# Substitutions in a nanobody against RNA 2',3'-cyclic phosphodiesterase

The target is RNA 2',3'-cyclic phosphodiesterase from Virgibacillus.

Target sequence: MNSVPHYFVAIPLPDERKNYFKEIQKVWKKRLPYKQWPHREDLHITLKFLGAVTDSRRKQLEEELSMLENQRAFNISTGGLGYFGKPDRPRVLWGGVEKTDQLQHVYDAVEACAEKVGFQREKRPYKPHITIAKNWIGGADTSVLKEAMESDHRQEEFTVDEVVLFRIHPGHSPKYEVAARYQLKGKGI

Starting nanobody, numbered sequentially along its chain: EVQLQASGGGLVQAGGSLRLSCAASRSLDSFLSMGWYRQAPGKQRELVASISRGGLTEYPDSVKGRFAISRDNAENTVYLQMNSLKPEDTAVYYCNTYLGPDEGFWGQGTQVTVSS

Modelled complex:
Amino acid sequence: MNSVPHYFVAIPLPDERKNYFKEIQKVWKKRLPYKQWPHREDLHITLKFLGAVTDSRRKQLEEELSMLENQRAFNISTGGLGYFGKPDRPRVLWGGVEKTDQLQHVYDAVEACAEKVGFQREKRPYKPHITIAKNWIGGADTSVLKEAMESDHRQEEFTVDEVVLFRIHPGHSPKYEVAARYQLKGKGI
Amino acid sequence: EVQLQASGGGLVQAGGSLRLSCAASRSLDSFLSMGWYRQAPGKQRELVASISRGGLTEYPDSVKGRFAISRDNAENTVYLQMNSLKPEDTAVYYCNTYLGPDEGFWGQGTQVTVSS
Repeated sequence: MNSVPHYFVAIPLPDERKNYFKEIQKVWKKRLPYKQWPHREDLHITLKFLGAVTDSRRKQLEEELSMLENQRAFNISTGGLGYFGKPDRPRVLWGGVEKTDQLQHVYDAVEACAEKVGFQREKRPYKPHITIAKNWIGGADTSVLKEAMESDHRQEEFTVDEVVLFRIHPGHSPKYEVAARYQLKGKGI
Repeated sequence: EVQLQASGGGLVQAGGSLRLSCAASRSLDSFLSMGWYRQAPGKQRELVASISRGGLTEYPDSVKGRFAISRDNAENTVYLQMNSLKPEDTAVYYCNTYLGPDEGFWGQGTQVTVSS
């Protein structure tokens, strides 16, 4: 096949966090007019979207990303709801992610690896999040969304101990396939 | 929210050229990548060109050297220049963009027919 797949680099979620956000999706899917609700196995924290990557460039990128195995594992908190988009057209509903210095360091390392392979560095500040719904098809009345954001949401820590290169399979659900994994070092204890 | 309008398809003789256009409803700088796909009857949709925000282009071997993707930020338009067209290039051509791995958008198709 002459296919050139799309890829992105991300932090995967542990099973408990996938279950938590799946239950949030289940509650709010009935009341929020988002067209798409990602499968629990597709929930993730994006580090860098790469787009279409030839097999040759992908192999070079995988070699560069192996330096991530020199980073130490760290904890982050996730939880809470927010959105991207206009107040009357909230394009994306997301779960919150604590931006620690350690998360920022891993993000910067991924940017540096991708730059060595020819990808442009992202100019915008990193805003980590977990997309749980997208493609708003409702009207300008977003009162139910405000209710969802005001609900008491449990925040929980988990250990980030790996970074994953995902391949995208458009039209599938789940649609992300692991192409490579990079295990971080233990937390030093 | 993201609207993509593809145009420029048509009937052309083998060896000829066409330029496809994809007009976007928002600034091209907001997209992480833009691309063109094609689908012939009974076949899977395949990538024919992509361009990243930073200008990195990718092509499959089947079109490399004949097709060129470009962008015009002032017009919010992505182009596909198709040269040395072959009957095998006959397909519906679609443009697409990504705002992130979970936010891909597709335009309507434009038919390209290459006669021998």

All structures and binding outcomes described here are computed predictions, not measurements.

## The surface around target H6 and F49

Q: What happens with R26Y and S33Y in the binder's CDR1? R26 sits near the like-charged target R91, and S33 grazes target H6, F49 and G51.

A: Computed binding goes down sharply, and the starting sequence remains the working design. The candidate has no reliable placement on the target, so its contacts cannot be read. A tyrosine may be too large for the space around S33, but R26Y could also be responsible.

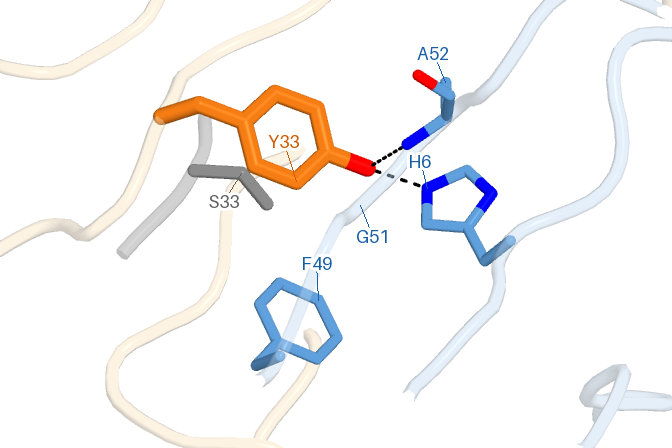
Binder S33Y, with the old side chain in gray, the new one in orange and target H6, F49, G51 and A52 in blue. Each close-up shows one of several predicted models, with close polar atoms joined by dashes; the description keeps to bonds found in a majority of the models.

Q: How do L56Q in CDR2 and Y98R in CDR3 fare? Binder L56 rests against target R57 and F119, and binder Y98 against target H6 and F49.

A: This candidate comes out ahead in the prediction and becomes the working design. Q56 only brushes target R57 and G118, while R98 keeps the contact with F49 and leaves H6.

The effects spread. Binder E58 shifts from target T54 to A52, binder D102 gains a hydrogen bond to target H44, and binder E103 settles against target R91. In the framework, Y37 loses its hydrogen bond to target H6 and L47 its contact with target V4. A flexible arginine may let the binder seat itself better than an aromatic ring does, though neither substitution can be credited alone.

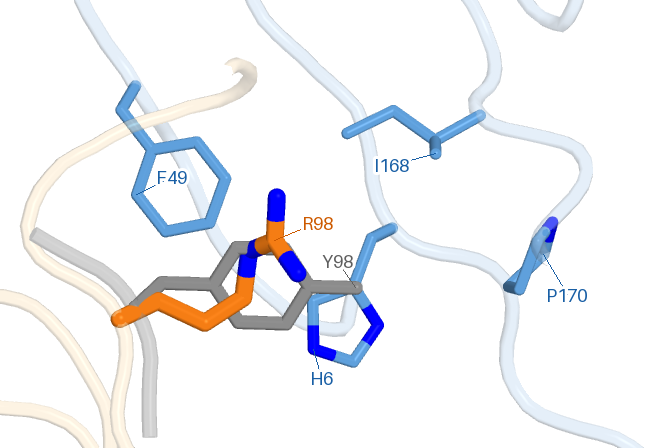
Binder Y98R beside target H6, F49, I168 and P170.

## Along CDR3

Q: What does G104E do? This CDR3 glycine has no lasting contact with the target.

A: Computed binding goes up, and G104E is carried forward. The glutamate has no lasting contact either, so the contacts do not explain the gain. An effect on the loop's shape or overall charge is possible.

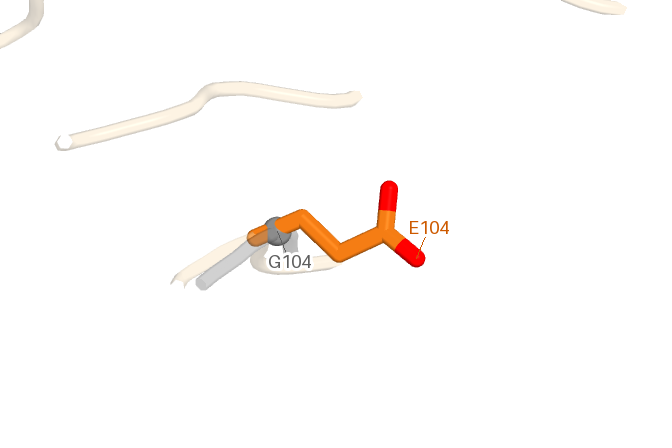
Binder G104E, with no target residue near enough to be drawn.

Q: What follows from D29Q in CDR1 and D102T in CDR3? D29 has no regular partner on the target. D102 lies against target T131, hydrogen-bonds to T131 and Y176, and has a backbone hydrogen bond with K134.

A: The pair is predicted to be advantageous, and both join the working design. Q29 also lacks a partner. T102 keeps the packing against T131 and the backbone bond to K134 but gives up the other hydrogen bonds, while binder E58 gains contact with target V4. A neutral threonine may cost less to bury here than a charged aspartate, although D29Q could contribute indirectly.

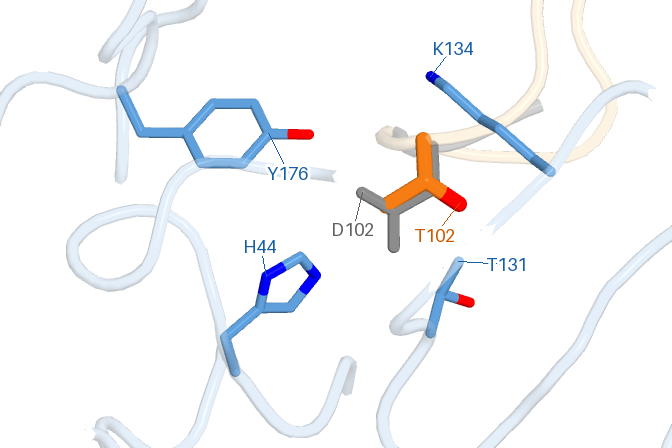
Binder D102T among target H44, T131, K134 and Y176.

Q: How does R98W fare by itself? In the working design, this CDR3 arginine leans on target F49.

A: It is strongly disfavored by the calculation, so R98 stays. The tryptophan presses against target H6, F49 and I168 and hydrogen-bonds to H6. Further along the loop, however, binder P101 loses its packing against target Y176, and binder E103 against target V92. The large ring seems to win local contacts at the expense of the rest of CDR3.

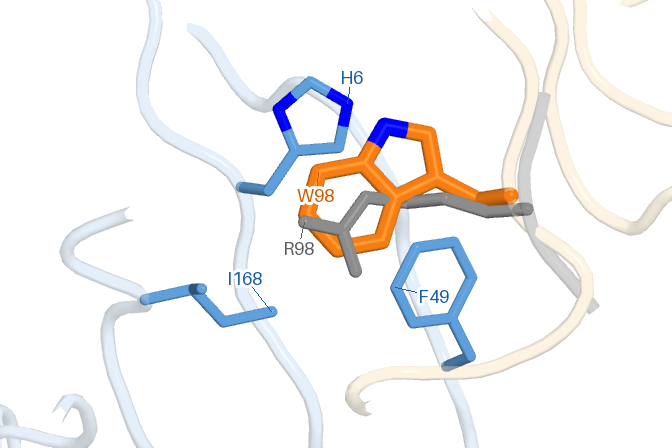
Binder R98W next to target H6, F49 and I168.

## Across the site, from target V4 to R91

Q: What about S30G in CDR1 with E58I in CDR2? S30 lightly touches target R124. E58 lies against target V4 and A52 and forms a salt bridge with R57.

A: The candidate comes out far behind in the prediction and is set aside. No dependable bound arrangement emerges. Isoleucine cannot replace the charge pairing with R57, which is a plausible cause, but the glycine may also loosen CDR1.

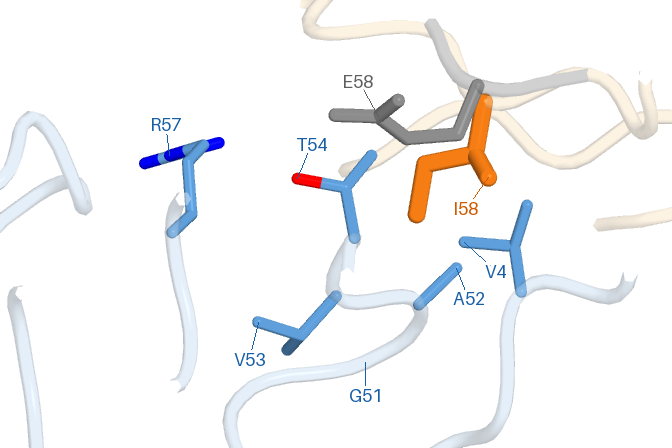
Binder E58I, laid onto the working design's pose, near target V4, A52, T54 and R57.

Q: What happens when R98W is paired with its CDR3 neighbor L99Y? R98 rests on target F49, and L99 just reaches target R91.

A: Computed binding goes down, and neither substitution is kept. W98 again meets target H6, F49 and I168, Y99 finds no stable partner, and binder P60 gains contact with target V4. Binder P101 loses its packing against target Y176, as it does with R98W alone, which supports the idea that tryptophan disturbs the loop's fit.

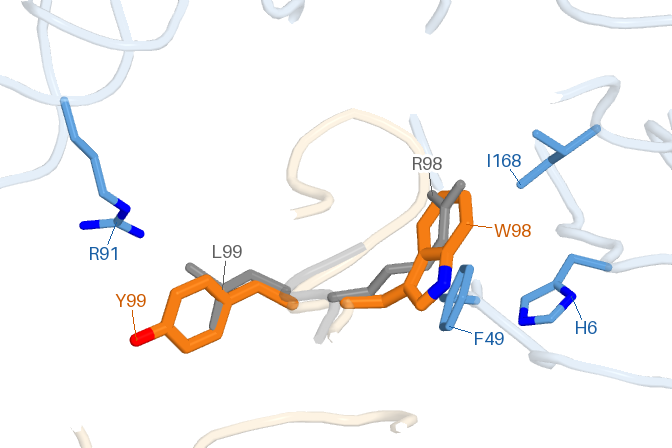
Binder R98W and L99Y with target H6, F49, R91 and I168.

Q: How do Y59F in CDR2 and E103K in CDR3 compare with the working design? Y59 skims target V4, while E103 sits against target R91 and V92 and makes a salt bridge with R91.

A: They are predicted to be very damaging and are dropped. The binder's position becomes uncertain. Lysine would replace an attraction to R91 with a repulsion, which seems a likelier cause than the loss of a hydroxyl at position 59, though the two are not tested separately.

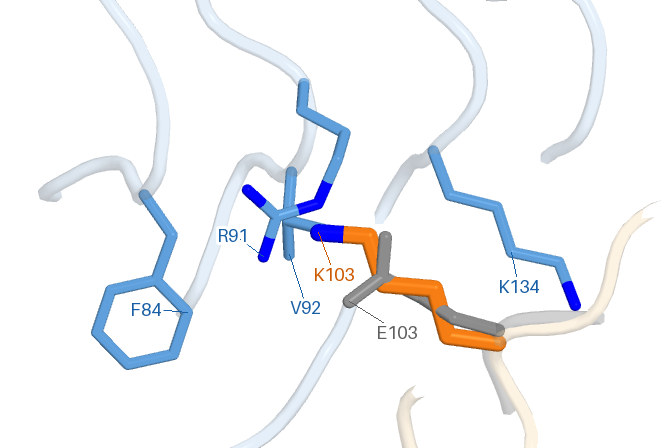
Binder E103K, overlaid on the working design's pose, with target F84, R91, V92 and K134.

## CDR2 opposite target E122 and R124

Q: What is the effect of S30Q in CDR1 and R53P in CDR2? S30 grazes target R124. R53 forms a salt bridge with target E122, while also lying near the positive charge of R124.

A: Computed binding falls steeply, and the working design stands. The prediction settles on no trustworthy complex. Proline cannot pair with E122 and restricts the loop's backbone, either of which could matter, as could the longer side chain at position 30.

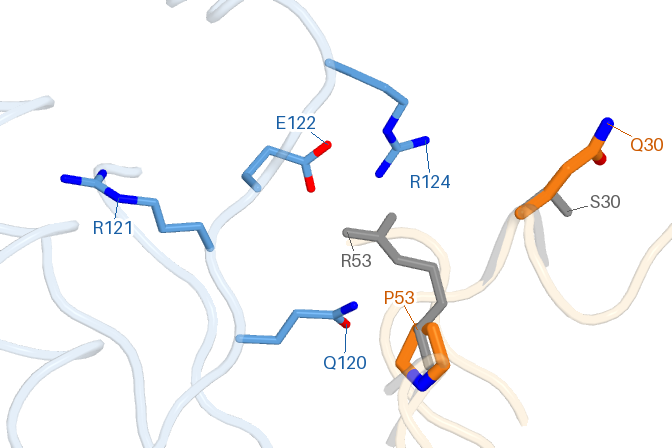
Binder R53P and S30Q, placed on the working design's pose, beside target Q120, R121, E122 and R124.

Q: And R53W alone, which puts an aromatic ring in place of the binder arginine paired with target E122?

A: The calculation strongly disfavors it, and R53 is retained. There is no reliable pose to inspect, but this time the loss belongs to a single substitution. The site probably needs a flexible, positive side chain that reaches E122, even with target R124 nearby. Tryptophan's bulk may add to the cost.

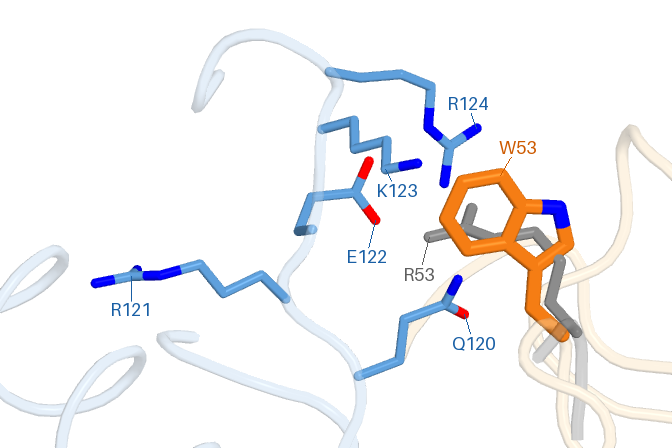
Binder R53W, laid onto the working design's pose, facing the target stretch from Q120 to R124.

Q: What do the neutral amides R53Q and E103N do? Binder R53 has a salt bridge to target E122, and binder E103 has one to target R91, along with packing against R91 and V92.

A: This candidate lands far behind in the prediction and is not adopted. Its placement is unresolved. Amides can form hydrogen bonds but not salt bridges, which suggests that polarity cannot stand in for charge at one or both positions.

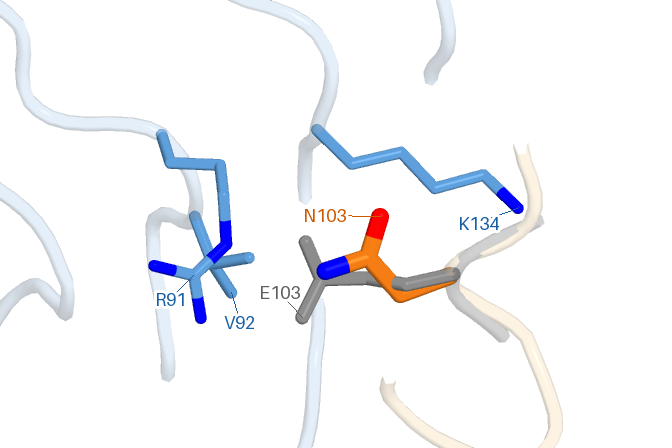
Binder E103N, superposed on the working design's pose, near target R91, V92 and K134.

## The loops around target F49 and R124

Q: What does adding a methyl group through G100A do? This CDR3 glycine makes only glancing contact with target F49.

A: It is predicted to be highly damaging, so the glycine stays. No clear bound position is found. There may be no room for a side chain beside F49, or the loop may need backbone angles that favor glycine in order to place binder P101 against the target.

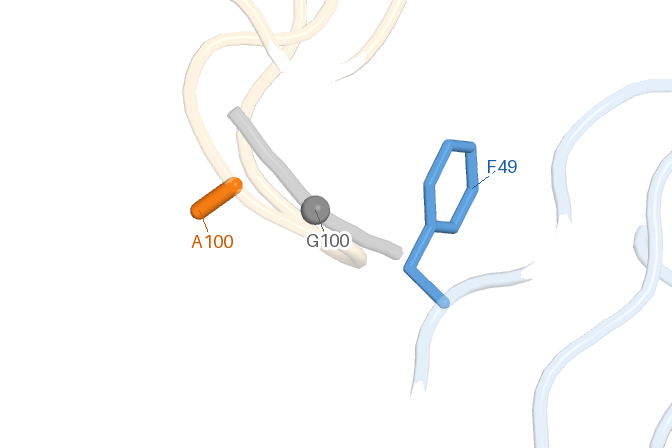
Binder G100A, overlaid on the working design's pose, beside target F49.

Q: How do L32F in CDR1 and Y59E in CDR2 fare? L32 is in close contact with target F49, and Y59 brushes target V4.

A: Computed binding goes down a long way, and both are discarded. F32 contacts target F49 and also L50, while E59 still only brushes V4. Elsewhere, binder E1 loses a salt bridge with target R89, and binder P101 its packing against target Y176. The larger residue at position 32 may nudge the binder out of place, but the new charge at 59 cannot be ruled out.

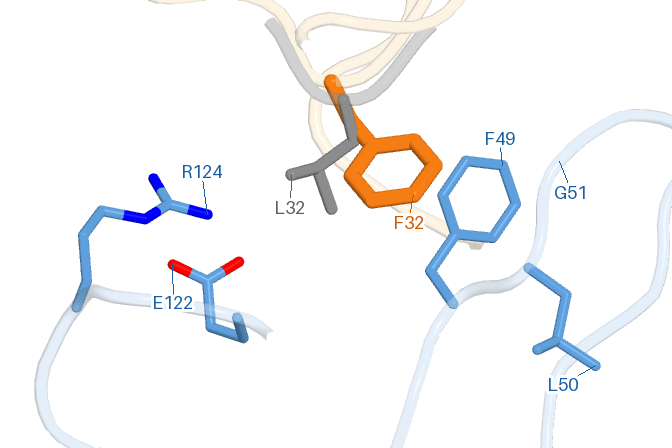
Binder L32F with target F49, L50, G51, E122 and R124.

Q: What comes of two aspartates, S30D in CDR1 and R53D in CDR2? Both original residues lie near target R124, and R53 pairs with target E122.

A: The pair is heavily disfavored by the calculation, leaving the working design unchanged. No convincing complex is predicted. Although aspartates might attract R124, D53 would face the like-charged E122. S30D may share the blame, but the result fits every other candidate that removes R53.

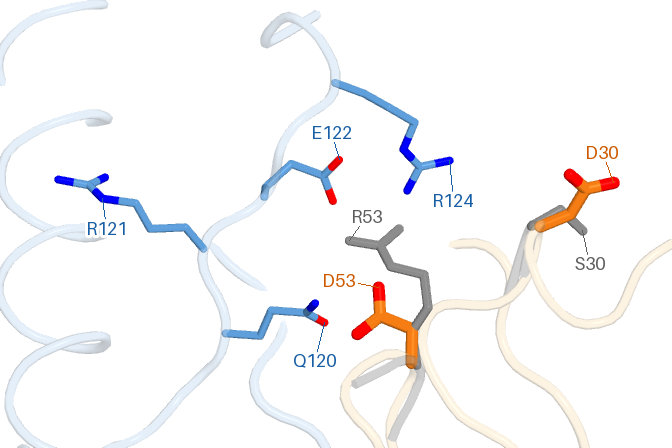
Binder R53D and S30D, placed on the working design's pose, near target Q120, R121, E122 and R124.

Q: What happens with S33G in CDR1 and S50E in CDR2? S33 lightly touches target H6 and F49, and S50 does the same with target H6 and A52.

A: The candidate finishes far behind in the prediction, and both serines remain. Its contacts are unknown because it cannot be placed with confidence. Glutamate may push a long, charged side chain into a tight space, while glycine could make CDR1 less ordered.

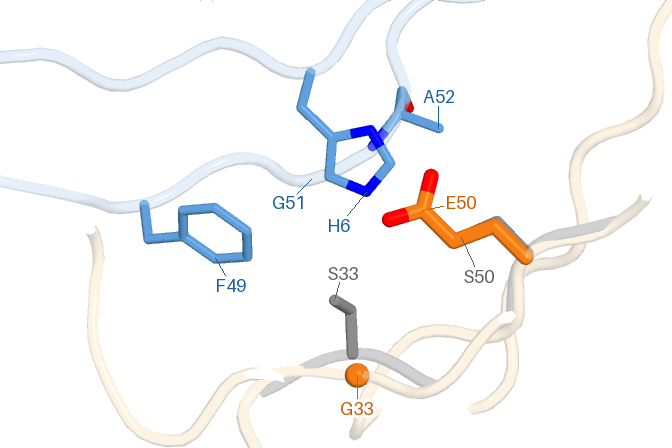
Binder S50E and S33G, laid onto the working design's pose, with target H6, F49, G51 and A52.

## The whole interface

The best design carries D29Q, L56Q, Y98R, D102T and G104E. It comes out far ahead of the start in the prediction, and its interface is modelled with confidence.

Final sequence: EVQLQASGGGLVQAGGSLRLSCAASRSLQSFLSMGWYRQAPGKQRELVASISRGGQTEYPDSVKGRFAISRDNAENTVYLQMNSLKPEDTAVYYCNTRLGPTEEFWGQGTQVTVSS

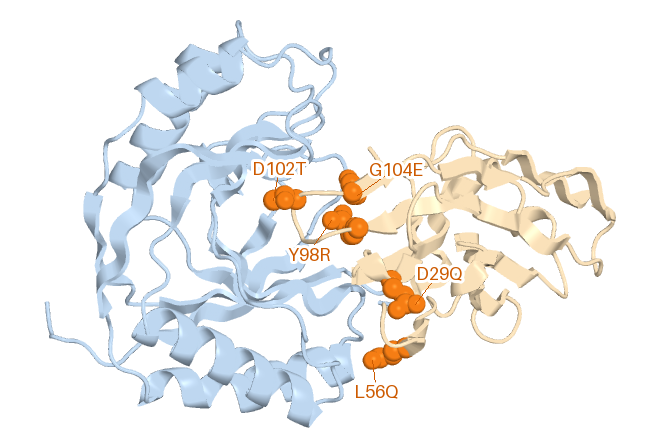
The final complex, with the target in pale blue, the binder in pale orange and the side chains that differ from the start as orange spheres.

Q: What does this target want from a binder?

A: The predictions favor a closely fitted CDR3. Binder P101 nestles against target F8, T46, F49 and Y176, with a backbone hydrogen bond to Y176, and glycine is preferred to alanine just before it. Binder T102 offers a small, neutral side chain to target T131 and keeps a backbone bond with K134. Binder L32 and R98 cover target F49 with non-aromatic side chains.

They also favor complementary charges around this core: binder R53 with target E122, binder E58 with target R57, and binder E103 with target R91. Of these, only R53 is tested alone. In the final model, binder Q56 adds a hydrogen bond to target R57, and the framework contributes a salt bridge from E1 to target R89 and a backbone hydrogen bond from D61 to target N2. Glutamate is favored at binder position 104 without any evident partner.

The calculation disfavors candidates that neutralize or reverse the charges at binder positions 53, 58 and 103, or that put tryptophan at 98. Larger residues at 32, 33 and 50 also look risky, though each is tried only alongside another substitution. Extra contacts near target F49 are not predicted to help when binder P101 loses its fit against target Y176.